The target is a glutaredoxin domain-containing protein from candidate phyla bacteria.

Target sequence: MIITIYSTRSCPYCTMLKRWLDEKSVEYTNYNVDENPIAAQNMVRLSGQMGVPFSTVEYGDKQVEMILGFDRPKFEAVFKAAQSK

Starting nanobody, numbered sequentially along the chain: QVQLVESGGGLVQTGGSLRLSCAASGRLGSDYAMGWFRQAPGKEREFVSSIFSSSGYTFYANSVKGRFTISRDNAKNTVYLQMNSLKAEDTAVYYCAAVDFSSGGGYSGRDAYYWGQGTQVTVSS

In silico complex, binder last:
Amino acid sequence: MIITIYSTRSCPYCTMLKRWLDEKSVEYTNYNVDENPIAAQNMVRLSGQMGVPFSTVEYGDKQVEMILGFDRPKFEAVFKAAQSK
Amino acid sequence: QVQLVESGGGLVQTGGSLRLSCAASGRLGSDYAMGWFRQAPGKEREFVSSIFSSSGYTFYANSVKGRFTISRDNAKNTVYLQMNSLKAEDTAVYYCAAVDFSSGGGYSGRDAYYWGQGTQVTVSS
Repeated sequence: MIITIYSTRSCPYCTMLKRWLDEKSVEYTNYNVDENPIAAQNMVRLSGQMGVPFSTVEYGDKQVEMILGFDRPKFEAVFKAAQSK
Repeated sequence: QVQLVESGGGLVQTGGSLRLSCAASGRLGSDYAMGWFRQAPGKEREFVSSIFSSSGYTFYANSVKGRFTISRDNAKNTVYLQMNSLKAEDTAVYYCAAVDFSSGGGYSGRDAYYWGQGTQVTVSS
């Protein structure tokens, strides 16, 4: 399972999401889109919008889920689906 | 609370140009994005362009790359969308949007947005 988080340095919900993942011992890669133009372009291309946090979760055979905001129910559903693989 | 006021919409012929402006009032802070979305009749609102305040990085939908340019006035919270080589498919209500990354919106990306009232752009042949 590969998790990518798109954040800014000042985003409170981005911090809360990453802290929540840390508490669950879930690994992720974080890009601060306010400092990384390639990551910002990818976020806009994938999500069609400019808000953060935005996450991608890759698991199994090319399953990619996209999560806008700190949507804990959606993260938990995606983690459950990933565990069934 | 942030208020966004668009201006510059109107009627223009195919191949023509328009320049949209969006002035933000209130407290956006120093870490935000501003940009433009558009909604044609019967279609969902779609991303057009954005600019990030701290970096100045700009982004465009593929359908407008090379024709539209977003810019920001460094002295104020105002963004511009220069629209060149306009086509009938560009006809839409154009909405200015802002996201304040520091103010605590973010459970939903949509809840973190401030929106303008919209300005009509009509491209006729």

All structures and changes in binding described here are predictions, not measurements.

The first mutant, F101L in the binder's CDR3, is predicted to weaken binding. Phenylalanine rests against target T8 and V52, whereas leucine keeps only T8. Both are hydrophobic, so the ring's greater reach probably matters. The starting sequence remains the working design.

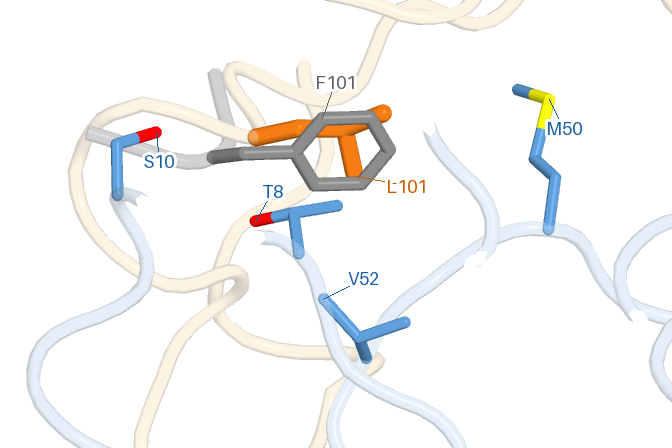
F101L near target T8, S10, M50 and V52, with the old side chain gray, the new one orange and target residues blue. Each close-up shows one of several predicted models, with close polar atoms joined by dashes; only those that persist from model to model count as bonds in the text.

F59M, in CDR2, is predicted to strengthen binding and enters the working design. Phenylalanine lies against A40, Q41 and V44 on a target helix, and methionine keeps A40 and V44. Binder Y57 gains contact with target E35 and N36, and binder D31 hydrogen-bonds to target T8, suggesting that the flexible side chain lets its surroundings settle.

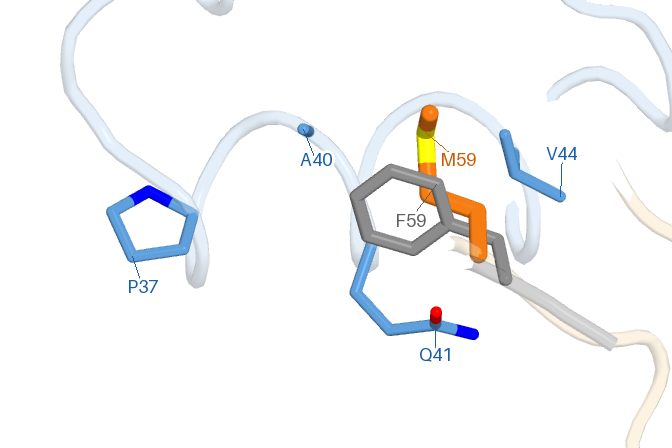
F59M beside target P37, A40, Q41 and V44.

S108G, in CDR3, is predicted to be neutral and is not kept. Serine only grazes target L68 and G69, so glycine gives up little. The backbone hydrogen bond from binder G105 to target Y13 also disappears, at no apparent cost.

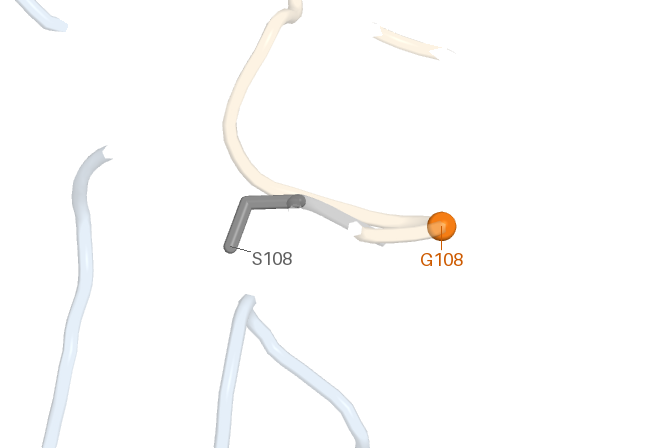
S108G, with the old binder laid onto the new pose and no target residue close enough to draw.

With V99F and G105R together in CDR3, predicted affinity rises, and both are carried forward. Valine touches target M50, while the larger phenylalanine covers G51 too. Arginine merely brushes target Y13, losing the glycine's backbone hydrogen bond. The ring looks the likelier contributor, since a glycine leaves room for close packing, but the pair is not separated.

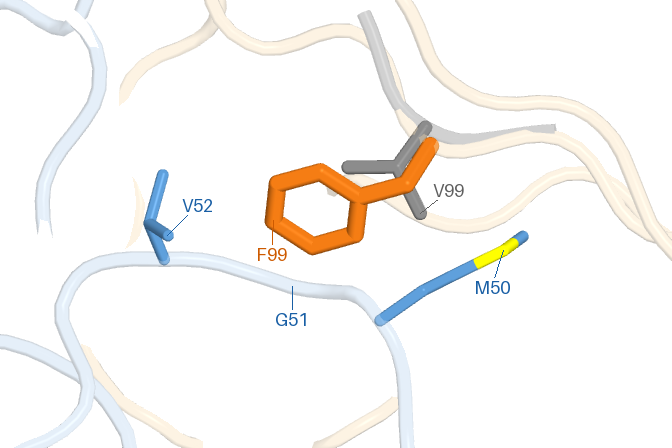
V99F against target M50, G51 and V52.

The mutant combining S54Y, F101N, G104T and G106A is predicted to bind more weakly. In CDR2, Y54 only skims the target. In CDR3, T104 gains target P12 and A106 grazes Y13, but N101 holds V52 without T8. That echoes the leucine mutant, although any of these mutations could contribute.

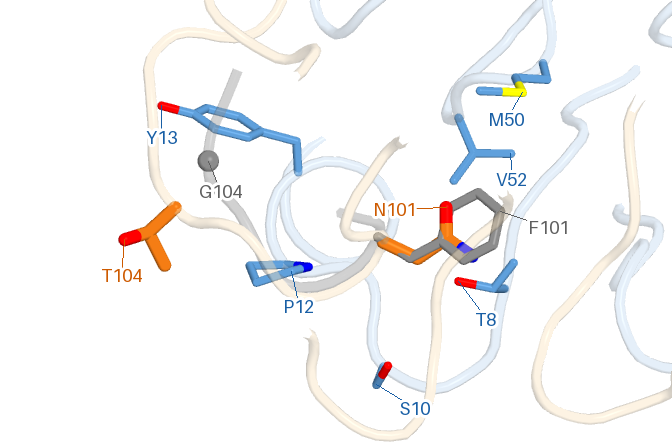
F101N and G104T near target T8, P12, Y13 and V52.

A97L, at the base of CDR3, is predicted to be strongly deleterious, and no reliable complex emerges. Alanine sits at the edge of contact with target M50. Leucine probably crowds that methionine or disturbs the base of the loop.

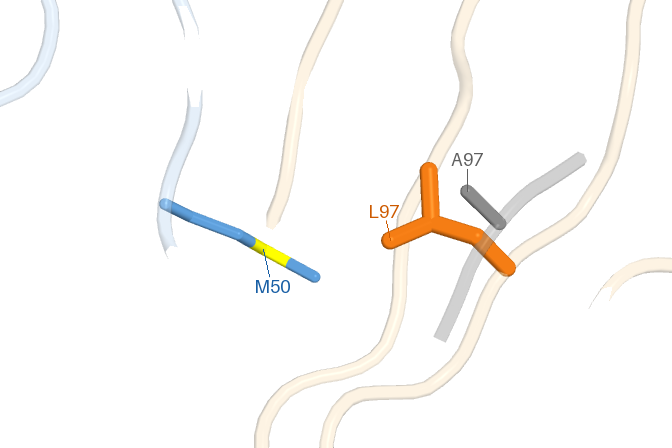
A97L next to target M50.

F101Y leaves predicted affinity essentially unchanged, so phenylalanine stays. Tyrosine preserves the packing on target T8 and V52 and adds a hydrogen bond to the M50 backbone. The ring seems to be what counts, and the new bond may only repay the cost of taking the hydroxyl out of water.

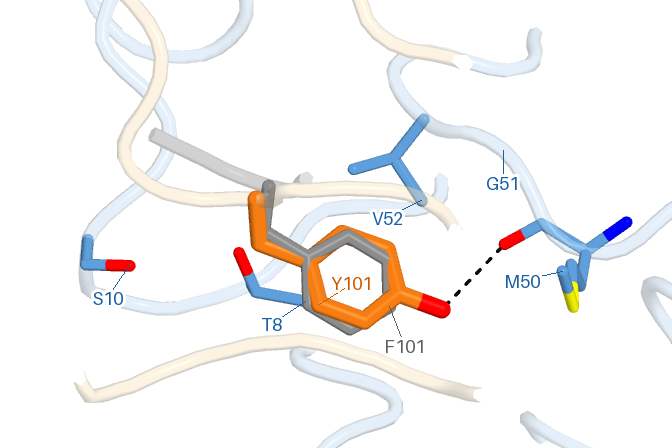
F101Y among target T8, M50, G51 and V52.

Predicted affinity falls with M59R. Arginine reaches target Q41 as well as A40 and V44, and CDR3 gains backbone hydrogen bonds, but binder A33 loses target M50. A charge probably suits the nonpolar A40 and V44 less well than methionine does, despite the wider contact.

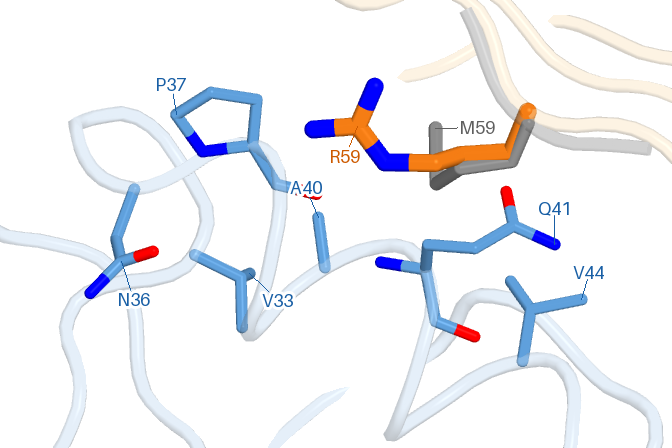
M59R alongside target P37, A40, Q41 and V44.

S102D, R105G, D111E and A112N, all in CDR3, are together predicted to be beneficial, giving a new working design. Aspartate hydrogen-bonds to target S10, which serine only approached. The restored G105 forms a backbone hydrogen bond with target V52, and binder G106 forms one with F70, perhaps because glycine lets the loop lie closer. Positions 111 and 112 make no lasting target contact before or after, and the credit cannot be divided.

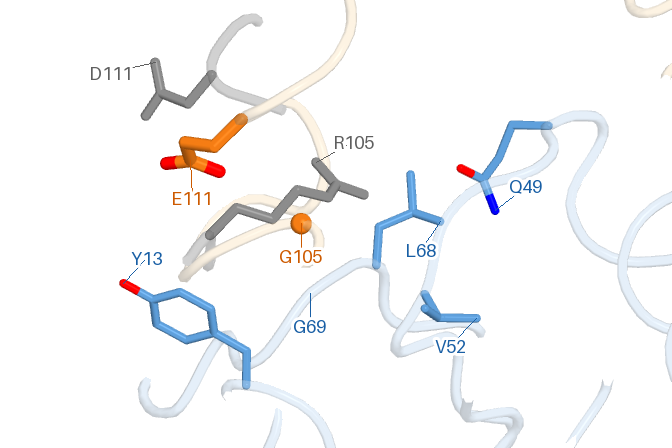
R105G and D111E, shown with target Y13, Q49, V52, L68 and G69.

Combining A33L, S50K, Y57H and A98G is predicted to weaken binding severely, leaving no dependable pose. In the working design, binder A33 (CDR1) and S50 (CDR2) pack against target M50, A98 (CDR3) lies near it, and Y57 covers target E35 to P37. Extra bulk and charge beside the methionine are plausible culprits.

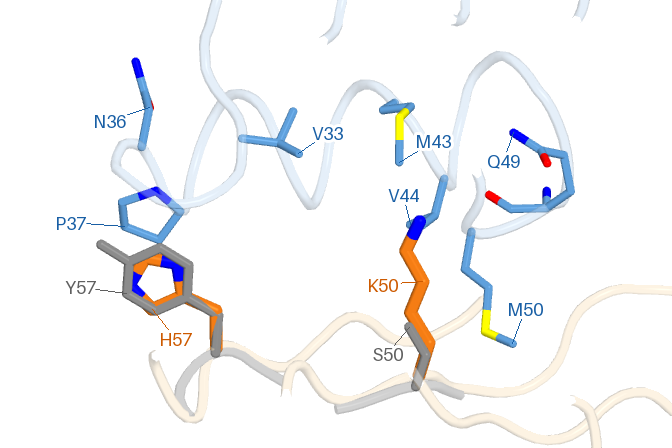
Y57H and S50K near target V33, P37, V44 and M50, with the mutant laid onto the earlier design's pose.

F101I with D102Y is predicted to be highly deleterious, again without a credible complex. The pair removes both the ring against target T8 and V52 and the carboxylate that bonds to S10. Branched isoleucine and bulky tyrosine are probably poor substitutes in these roles.

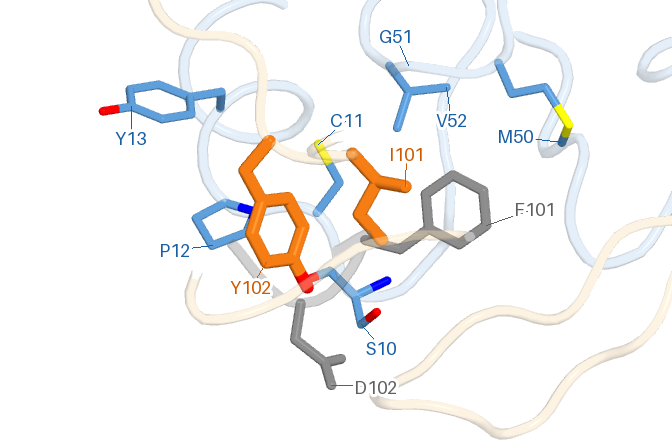
F101I and D102Y near target S10, P12, M50 and V52.

Reverting four positions through M59F, F99V, D102S and E111D makes predicted affinity fall sharply. F59 misses target V44, V99 keeps only G51 where the ring spanned M50 to V52, and S102 loses the bond to S10. Position 111 stays off the target. This supports the earlier mutations as a group.

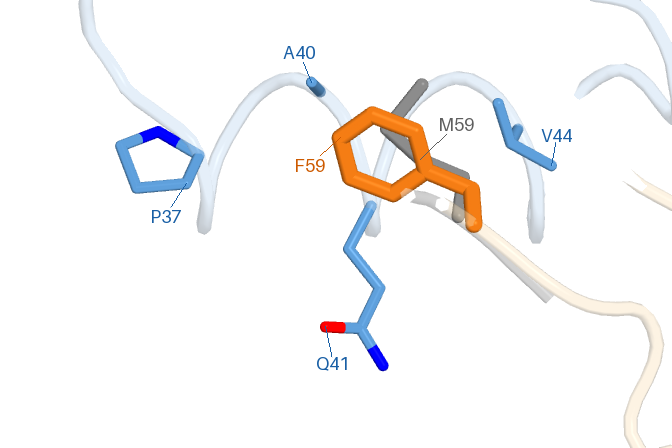
M59F beside target P37, A40, Q41 and V44.

Y113A, in CDR3, is predicted to bind far more weakly. Tyrosine packs on target M50 and hydrogen-bonds to Q49 and the backbone of M50 and G51, none of which alanine can do. The binder's framework residues F37 and F47 also lose contacts along this target loop, suggesting that the tyrosine anchors its neighbors too.

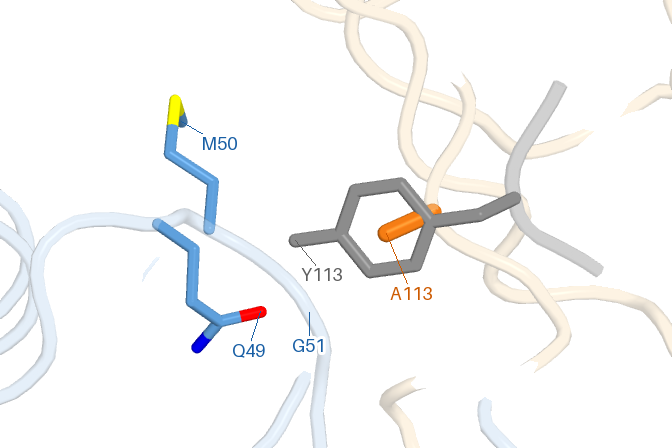
Y113A at target Q49, M50 and G51.

M34V in CDR1 with A97T is predicted to weaken binding. Position 34 stays marginal to target M50, while threonine now presses on it. Meanwhile binder F37 loses M50 and binder F47 loses Q49. As with leucine, a larger residue at 97 may intrude, though M34V could also disturb the nanobody's core.

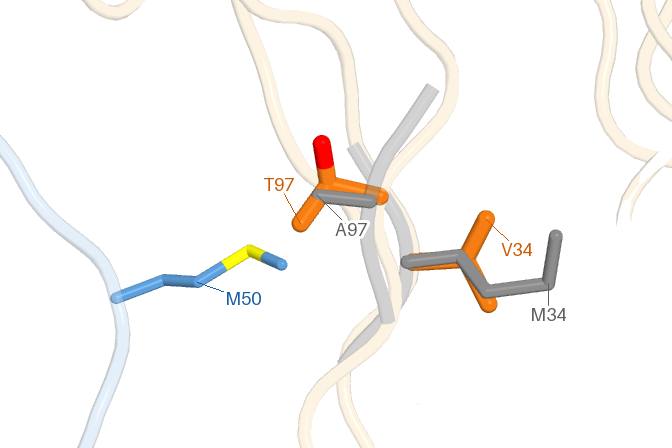
A97T and M34V around target M50.

G104I, in CDR3, has little predicted effect and is not adopted. Glycine only skims target C11 to Y13 and V52, whereas isoleucine packs on P12. Backbone hydrogen bonds form from binder residues 104 to 106 to target Y13, but those to V52 and F70 vanish, so the loop apparently trades one arrangement for a comparable one.

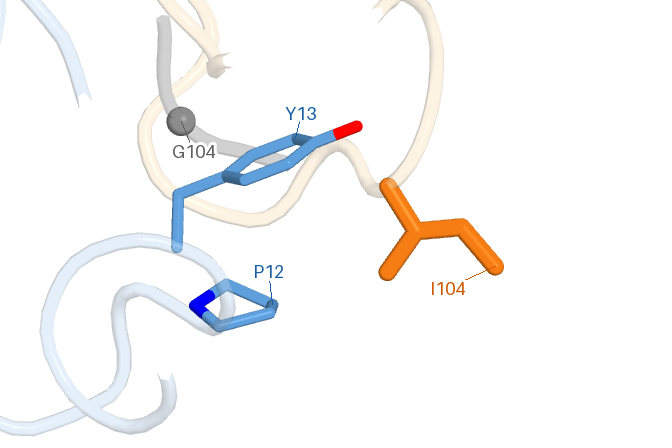
G104I near target P12 and Y13, with the old binder laid onto the new pose.

For Y57N, F99S, Y107N and Y113F together, predicted affinity drops steeply. N57 largely lets go of target E35 to P37, and S99 bonds to the M50 backbone but uncovers G51 and V52. N107 gives up the tyrosine's packing on target Y13, M16 and F70 and its backbone bond to D71. F113 still touches M50 but, lacking a hydroxyl, loses the hydrogen bonds. Any of these losses could matter.

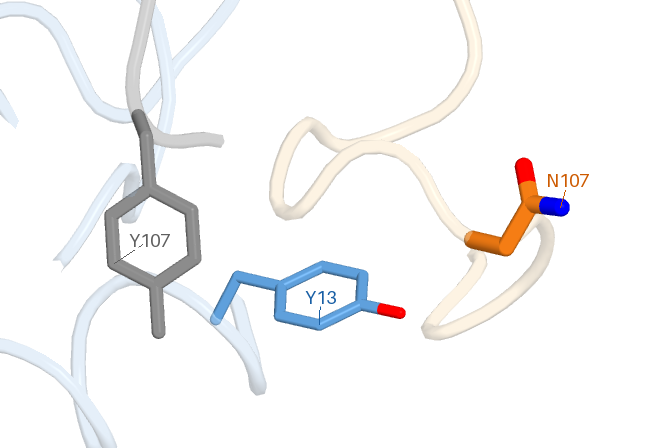
Y107N beside target Y13, with the old binder laid onto the new pose.

D31R with S50D is predicted to weaken binding greatly, and no convincing pose results. Binder D31, in CDR1, hydrogen-bonds to target S10 but lies near the like-charged D34, so arginine might seem attractive. However, D50 would put a charge against hydrophobic target M50, which could mask any benefit.

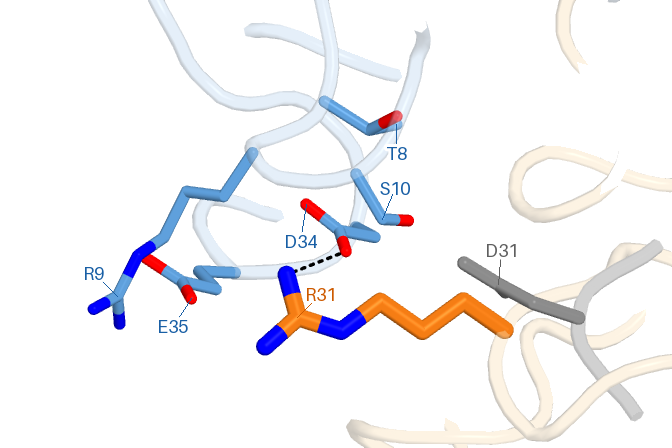
D31R near target R9, S10, D34 and E35.

The mutant carrying A98Y, F101I, G109L and Y113K is predicted to bind much more weakly, with no trustworthy complex. It removes the rings at binder positions 101 and 113 and adds bulk where small residues lay beside target M50, L68 and G69. Losing Y113 might be enough, given the alanine result.

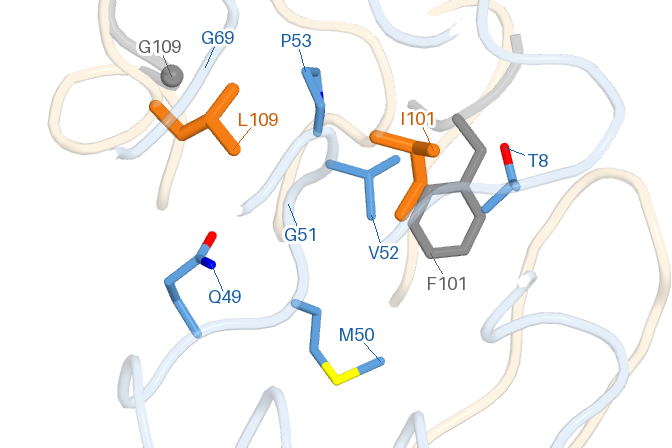
F101I and G109L near target T8, M50, V52 and G69.

Y57F with Y113R is predicted to be strongly deleterious. F57 keeps target P37 but loses E35 and N36. R113 still hydrogen-bonds to target Q49, yet neither packs on M50 nor bonds to the loop's backbone, so the Q49 bond alone seems unable to replace tyrosine.

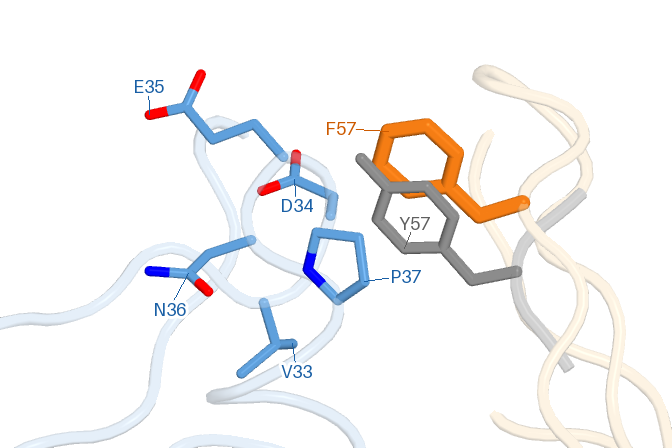
Y57F beside target E35, N36 and P37.

The best design is therefore the working design carrying F59M, V99F, S102D, D111E and A112N. It is predicted to bind far more tightly than the start, with a confidently modelled interface.

Final sequence: QVQLVESGGGLVQTGGSLRLSCAASGRLGSDYAMGWFRQAPGKEREFVSSIFSSSGYTMYANSVKGRFTISRDNAKNTVYLQMNSLKAEDTAVYYCAAFDFDSGGGYSGRENYYWGQGTQVTVSS

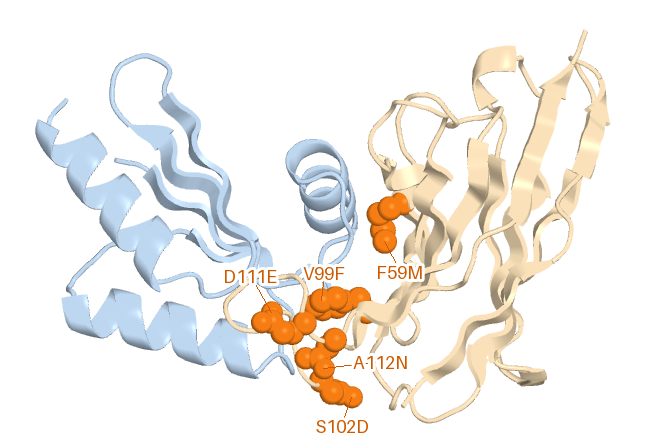
The final complex, with the target pale blue, the binder pale orange and side chains that differ from the start as orange spheres.

The predictions favor a binder that closes around the target loop from G48 to V52, especially M50. Binder Y113 has the clearest support, supplying both a ring and hydrogen bonds, with F99 and framework F37 and F47 packing alongside. Position 101 prefers phenylalanine or tyrosine against target T8 and V52, and position 59 prefers flexible, uncharged methionine against A40 and V44.

Evidence from combined mutations also favors tyrosines at binder positions 57 and 107, covering target E35 to P37 and Y13, M16 and F70 respectively. It likewise points to aspartate at 102 for target S10 and glycine at 105 for backbone pairing. Positions 104 and 108 tolerate the substitutions tried, without gain. The things to avoid are stripping these aromatic rings, placing a charge at 59, enlarging A97 and, more tentatively, adding bulk or charge at binder positions 33, 50 and 98 around target M50.